User: The target is a bacterial protein with a fluoroacetyl-CoA-specific thioesterase-like domain. The site spans helices, a neighboring strand and loops, and the binder is an antibody Fv.

Target: MKTESLMPGLTRTQTYETGERMRATQLQSDVFSTPAMIGLMEGTCVRLTEPFLDENEQTVGIHVDVYHTAATKIGQSVTITAELLEVKGNKIRYAVTAKNDSGTQIGHGTHWRAVINTKKFSKE

Starting design: VH: QVQLVQSGAEVKKPGASVKVSCKASGYTITDYVNNWMRQAPGQGLEWMGWIFALAGKITYADKFQGRVTFTLDTSISTAYMELSRLRSDDTAVYYCARNGSISEPPKVPTIWGQGTLVTVSS VL: DVVMTQSPLSLPVTLGQPASISCRSSQSLQRGLDLSYLHWYLQKPGQSPQLLIYEASQYFSGVPDRFSGSGSGTDFTLKISRVEAEDVGVYYCMQDLYGKYTFGQGTKLEIK

A model of the two together, with the target as the first chain:
Amino acid sequence: MKTESLMPGLTRTQTYETGERMRATQLQSDVFSTPAMIGLMEGTCVRLTEPFLDENEQTVGIHVDVYHTAATKIGQSVTITAELLEVKGNKIRYAVTAKNDSGTQIGHGTHWRAVINTKKFSKE
Amino acid sequence: QVQLVQSGAEVKKPGASVKVSCKASGYTITDYVNNWMRQAPGQGLEWMGWIFALAGKITYADKFQGRVTFTLDTSISTAYMELSRLRSDDTAVYYCARNGSISEPPKVPTIWGQGTLVTVSS
Amino acid sequence: DVVMTQSPLSLPVTLGQPASISCRSSQSLQRGLDLSYLHWYLQKPGQSPQLLIYEASQYFSGVPDRFSGSGSGTDFTLKISRVEAEDVGVYYCMQDLYGKYTFGQGTKLEIK
Repeated sequence: MKTESLMPGLTRTQTYETGERMRATQLQSDVFSTPAMIGLMEGTCVRLTEPFLDENEQTVGIHVDVYHTAATKIGQSVTITAELLEVKGNKIRYAVTAKNDSGTQIGHGTHWRAVINTKKFSKE
Repeated sequence: QVQLVQSGAEVKKPGASVKVSCKASGYTITDYVNNWMRQAPGQGLEWMGWIFALAGKITYADKFQGRVTFTLDTSISTAYMELSRLRSDDTAVYYCARNGSISEPPKVPTIWGQGTLVTVSS
Repeated sequence: DVVMTQSPLSLPVTLGQPASISCRSSQSLQRGLDLSYLHWYLQKPGQSPQLLIYEASQYFSGVPDRFSGSGSGTDFTLKISRVEAEDVGVYYCMQDLYGKYTFGQGTKLEIK
């Protein structure tokens, strides 16, 4: 991994349409779930830093510290912003935020990912 | 206006090398992924690799590893692709293409040069 | 290597009728929730390729809404609800999983 090129301040913003897979099932309602919000936050972090990784490297999530602060109905869009905060050895820390269609911030926090090497596996 | 303008057509003999240029305007060439593709006559698109100076990274498709070199000259905002030990089956139109920004979708080729025909005849 | 297989390779269509193009990958192009590494390009006669759909279903700027993309995992579809004359060309699916790109063989769409 070329950690020198992973500079603090790099950002990625991506909008996702929410759907049935993202429903909060414990509430039996059409509300966008906390686990789904976290999943979209992770995916945006992955996409932000993947151009900087070596061919045999990937990242895995190791820590999530986020708040889900407002409800969003399934069918609405959610916009995720990830910002690279720091690199510490093989670990990357991100700030993450989520906003709904009205521009209301619905979540925020931080996320850590670790860079791992996967080169010993063949593709079939 | 973002544009990629490529060098003119070339005719080469087998065993030679070719260097295709791709002049970028309207963006900082080091901040974006710059790709090279080719398309043999009547055939589909084939990705050759990309260069991303911000990441200090170059990736070549396995098929071209050892024969192709990507470089940038930032002083004239120009990307280069050099293919060595040419064969007749290297006859193709060669394209440069810039990805979208790393900061928002899409993160794949969105701006393409006009193409450069390279003919290799024995 | 991720292999991309398109079907059909030749698609003659009557003007105004729907068209559908299939793309299959040799491995899943989905990583995590809603991260699809599959894109669609159109190369009109005599032109460079242009992006139509990115991440399976997202419209690139200026693409008419008669185009739609769907699918996940290994199976993806591009649909045109009503084919127009300007839709003639070769359609390619492309994957960018793991930073190395592969195009499908192409589907040539023609008005019959």

How should I read the comparisons?

Reply: Structures and shifts in binding are computed predictions, with no measurement to confirm them. Each mutant is made from the running best and compared with it. Numbering is sequential along each chain, not by an antibody scheme.

User: What does light Y98N do?

Reply: It scores level with the start, which remains the running best. In CDR-L3, tyrosine only grazes target Q58, and asparagine brushes target E55 and Q58. Some contacts elsewhere disappear, including the salt bridge from light R31 to target E50, at no apparent net cost.

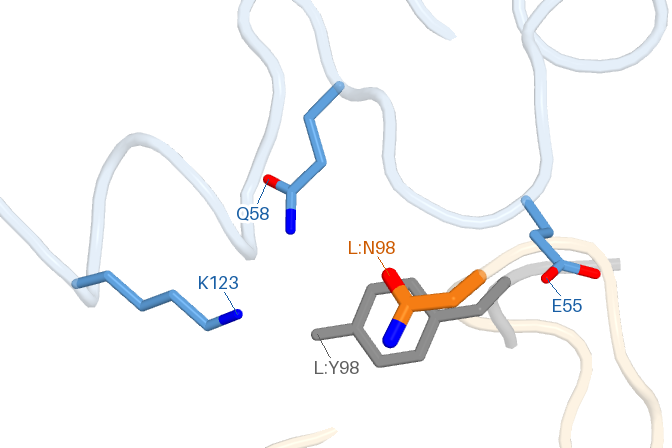
Light Y98N, with the old side chain gray, the new one orange, and target E55, Q58 and K123 blue. Dashes in these pictures mark polar contacts in a single prediction; the discussion ignores those that don't recur across predictions.

User: And heavy K57V?

Reply: This mutant scores far below the start. The CDR-H2 lysine hydrogen-bonds to the backbone of target L53, which valine's short, nonpolar side chain cannot do. That loss may explain the drop, but the mutant has no reliably predicted placement to inspect.

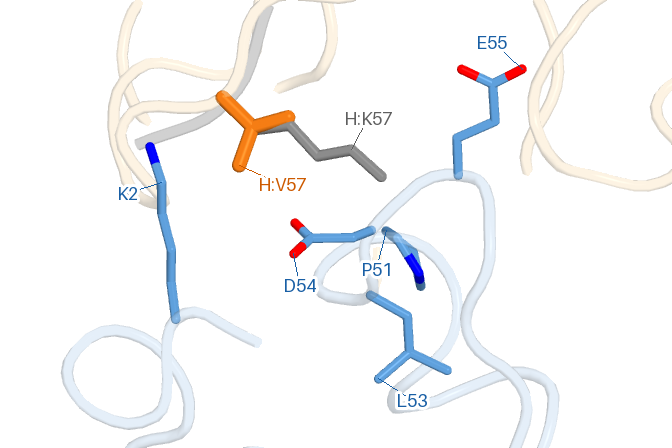
Heavy K57V laid onto the earlier design's pose, near target K2, L53 and D54.

User: How does heavy A55Y fare?

Reply: It underperforms badly in silico. This CDR-H2 alanine rests against target F52, and with tyrosine the complex cannot be modelled with confidence. A plausible reading is that the space fits a methyl group but not an aromatic ring.

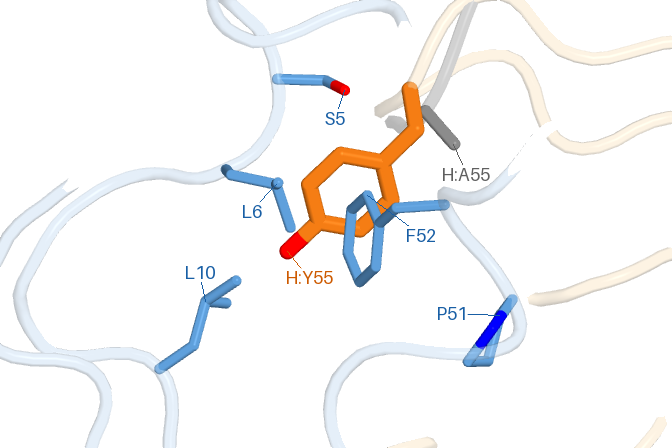
Heavy A55Y laid onto the earlier design's pose, near target S5, L10 and F52.

User: What about heavy I102V?

Reply: It falls far below the start. The CDR-H3 isoleucine lies against target F52 while its backbone hydrogen-bonds to target R12. Valine is just one carbon smaller, yet gives no dependable pose, so the extra reach may be needed to seat the loop.

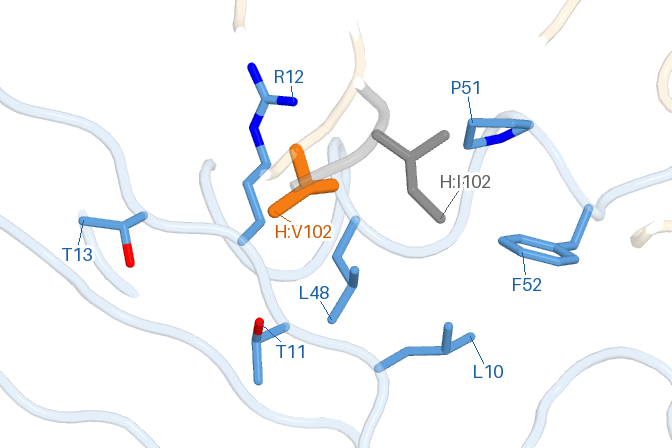
Heavy I102V laid onto the earlier design's pose, near target R12, L48, P51 and F52.

User: What happens with heavy G100E + light Y98N?

Reply: The pair scores below the start and is not kept. Heavy position 100, in CDR-H3, makes no consistent target contact as glycine or glutamate. Light N98 skims target E55 instead of Q58, and heavy P105 loses its contact with target R12. Since light Y98N alone is neutral, heavy G100E is the likelier cause. Direct contacts do not explain it; perhaps the loop needs glycine's flexibility or small size.

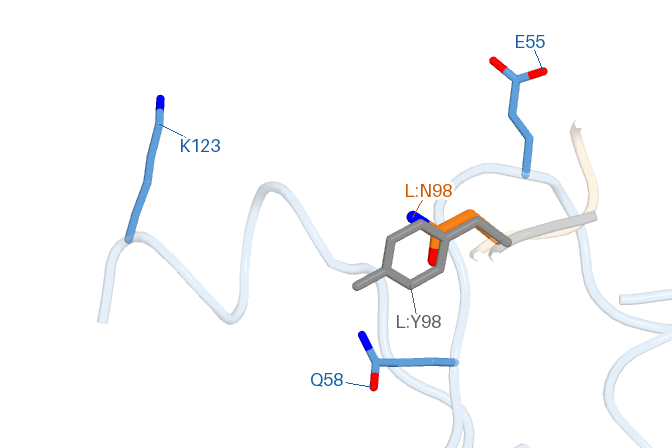
Light Y98N in this double mutant, with target E55, Q58 and K123.

User: And heavy K107L + light Y98N?

Reply: This pair outperforms the start in silico, and both changes enter the running best. In CDR-H3, heavy K107 lies against target E50 and P51 and forms a salt bridge with that glutamate. Leucine gives up the bridge and nestles against target R12, R47 and P51. Heavy I102 also gains contact with target P51, although light L33 loses some packing and light E55 its salt bridge to target R12.

Light N98 still only skims the target and is neutral alone, so leucine probably supplies the gain. The proline ring and the aliphatic stems of the arginines may suit a hydrophobic neighbor better than another positive charge.

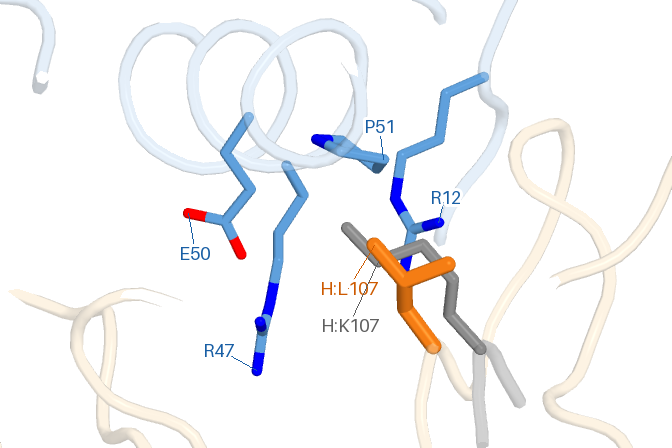
Heavy K107L with target R12, R47, E50 and P51.

User: How does light Y37F compare?

Reply: It scores about the same as the running best and is not adopted. The CDR-L1 tyrosine touches target R47 and E50 and hydrogen-bonds to the latter; phenylalanine keeps only the arginine contact. The hydroxyl may be dispensable, or offset by new hydrogen bonds from heavy E104's backbone to target R12 and from light R31 to target Q58.

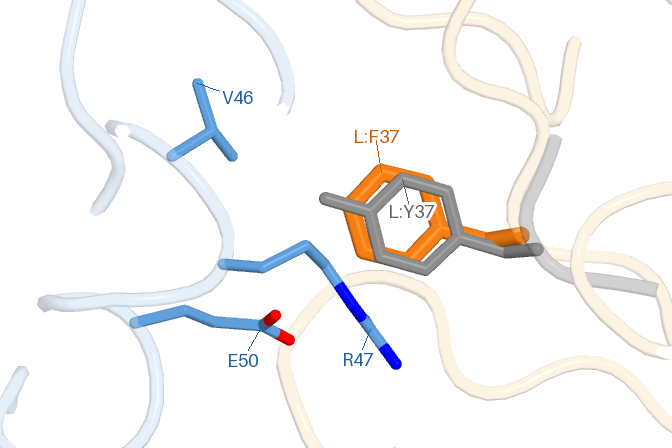
Light Y37F with target V46, R47 and E50.

User: What does heavy S103N do?

Reply: The result is roughly a tie, so serine stays. Both residues pair their CDR-H3 backbone with that of target T13, a bond that needs no particular side chain. Asparagine adds a hydrogen bond to the backbone of target T11 while heavy I102 loses touch with target P51, for no net predicted benefit.

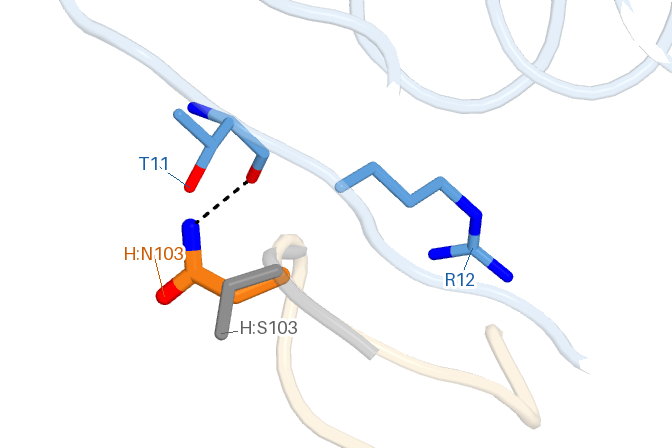
Heavy S103N with target T11 and R12.

User: What about heavy K57Y + light D34T?

Reply: Together they score far below the running best. Heavy K57 lies along target F52 and L53, bonding to the latter's backbone. Tyrosine loses that bond but spreads onto target K2 and D54, and hydrogen-bonds to target F52 and D54. In CDR-L1, threonine keeps aspartate's contact with target L40 and adds packing and a hydrogen bond at target G39.

These richer contacts do not explain the drop, and neither change is tested alone. The heavy K57V result makes losing lysine a suspect, but does not clear the threonine.

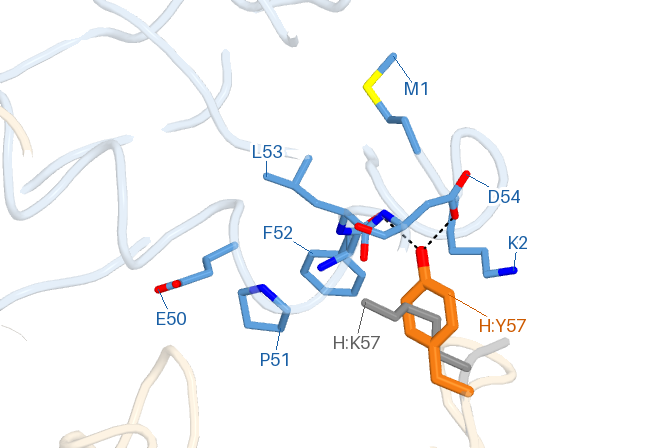
Heavy K57Y with target K2, F52, L53 and D54.

User: How does heavy I102M fare?

Reply: It underperforms by a wide margin in silico. Methionine touches target L48, giving up isoleucine's packing against target P51 and F52 and its backbone bond to target R12. A restored salt bridge from light E55 to target R12 does not rescue it. Taken with valine, this suggests that isoleucine's particular shape matters beyond being hydrophobic.

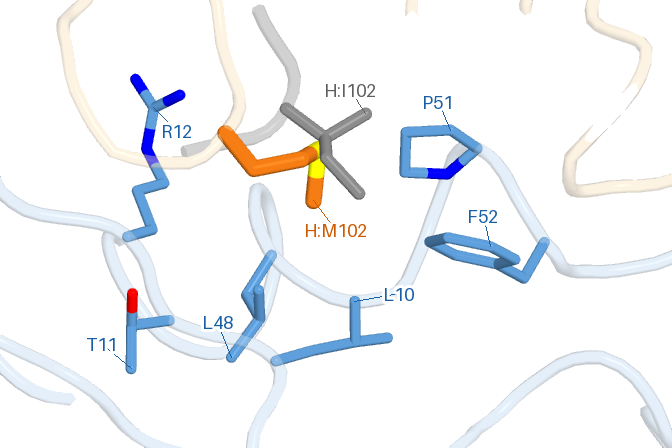
Heavy I102M with target R12, L48, P51 and F52.

User: And heavy F52E?

Reply: That mutant lands far below the running best. The CDR-H2 phenylalanine covers target P51 and F52, whereas glutamate leaves the binding pose uncertain. Trading an aromatic ring for a charge on this nonpolar patch probably removes packing and adds a cost for shedding water.

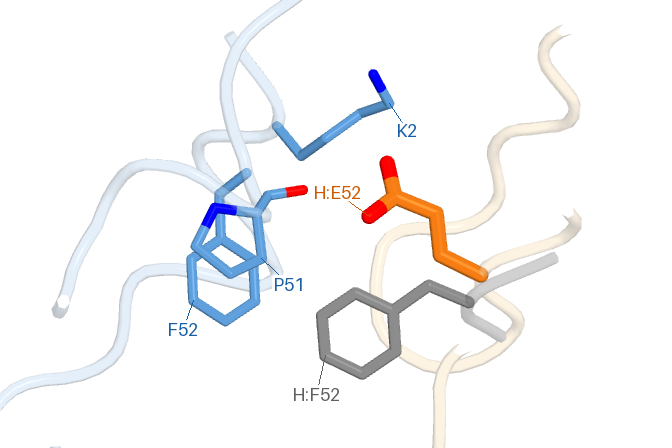
Heavy F52E with target K2, P51 and F52.

User: What happens with light D34G?

Reply: It scores above the running best and is carried forward. Aspartate sits against target L40, while glycine only brushes target Y16 and L40. The backbone of light S36 regains a hydrogen bond to target R47, though light E55 loses its salt bridge to that arginine. Removing a charge beside a leucine may help, as may letting CDR-L1 bend more freely.

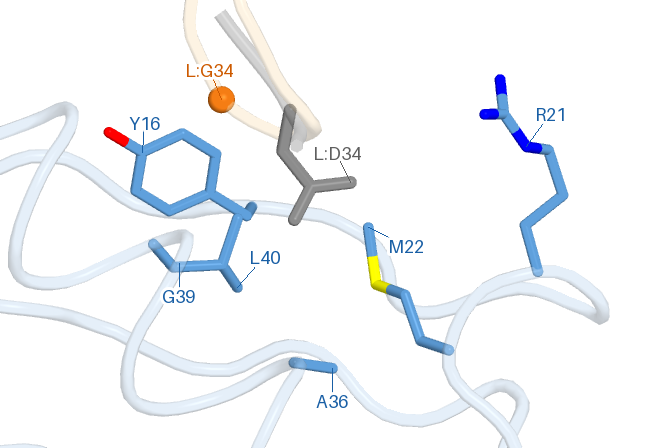
Light D34G with target Y16, M22, G39 and L40.

User: How does light S36I compare?

Reply: It outperforms the running best in silico and takes its place. Serine and isoleucine make the same backbone hydrogen bond to target R47, so this CDR-L1 residue's own contacts do not explain the gain. Elsewhere, light L33 meets target L40, light R31 meets target Q58, and heavy G56's backbone bonds to target K2. Isoleucine may act indirectly by shaping the loop.

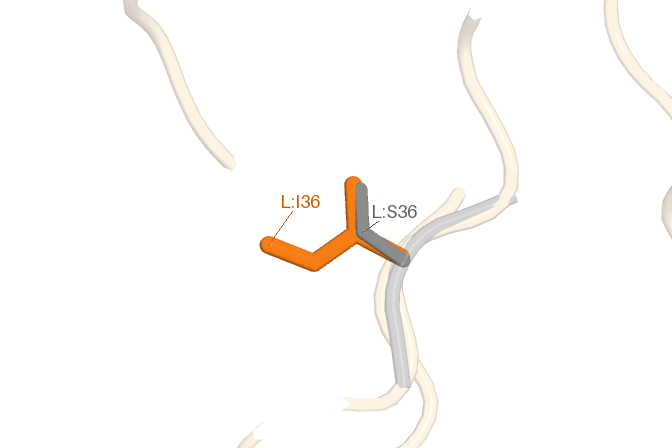
Light S36I, with no target residue near enough to draw.

User: What does heavy P105L do?

Reply: It scores far below the running best, so proline stays. Both side chains touch target Q14, but heavy I102 loses its backbone bond to target R12 and light K100 its packing against target E55. New links from heavy L54 to target S5 and from light E55 to target R12 do not compensate. Proline's rigidity probably holds CDR-H3 in line with the target strand.

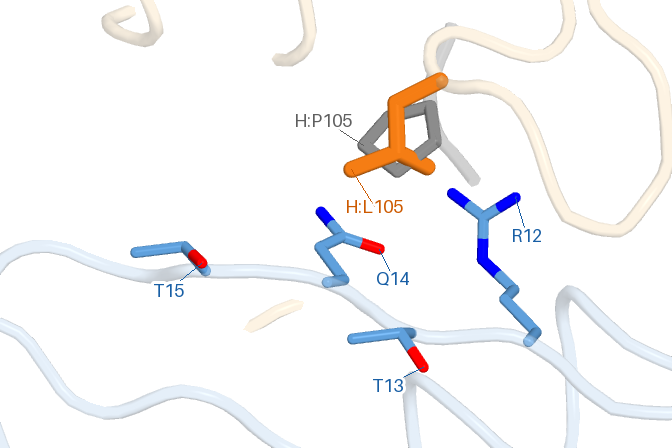
Heavy P105L with target R12, T13, Q14 and T15.

User: Which design comes out best overall?

Reply: The one carrying heavy K107L + light D34G + light S36I + light Y98N. It scores far above the start, and its interface is predicted with confidence.

Final design: VH: QVQLVQSGAEVKKPGASVKVSCKASGYTITDYVNNWMRQAPGQGLEWMGWIFALAGKITYADKFQGRVTFTLDTSISTAYMELSRLRSDDTAVYYCARNGSISEPPLVPTIWGQGTLVTVSS VL: DVVMTQSPLSLPVTLGQPASISCRSSQSLQRGLGLIYLHWYLQKPGQSPQLLIYEASQYFSGVPDRFSGSGSGTDFTLKISRVEAEDVGVYYCMQDLNGKYTFGQGTKLEIK

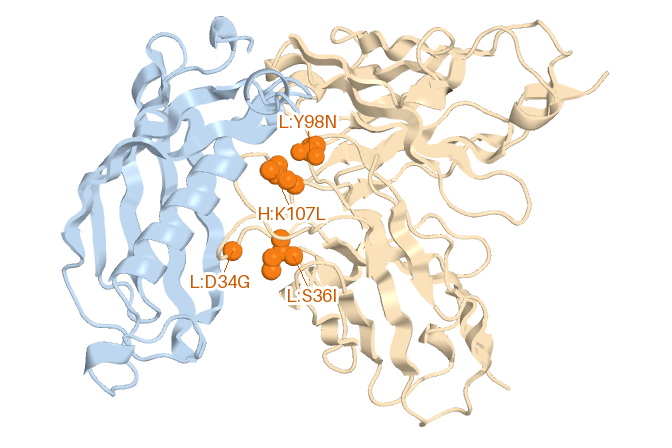
The final complex, with the target pale blue, the binder pale orange, and side chains that differ from the start as orange spheres.

User: What does this target want from a binder?

Reply: The predictions favor closely fitted nonpolar cover over target P51 and F52: aromatic heavy F52, small heavy A55, isoleucine at heavy 102 and leucine at heavy 107. Beside that patch, they favor heavy K57 reaching the backbone of target L53. Along the strand, heavy residues 102 and 103 make backbone bonds to target R12 and T13, apparently supported by heavy P105, with glycine preferred at heavy 100.

On the light chain, the predictions favor G34 and I36, in a loop that lays L33 and L35 against the target's helical face. Light D96 and K100 form modelled salt bridges with target R47 and E55, respectively, though no mutant tests them. Light 37, light 98 and heavy 103 tolerate the alternatives tried.

They argue against charge on the nonpolar patch, bulk at heavy 55, and replacing heavy K57, I102 or P105. Added contacts alone are a poor guide to predicted binding here; side-chain fit and loop shape appear to matter more.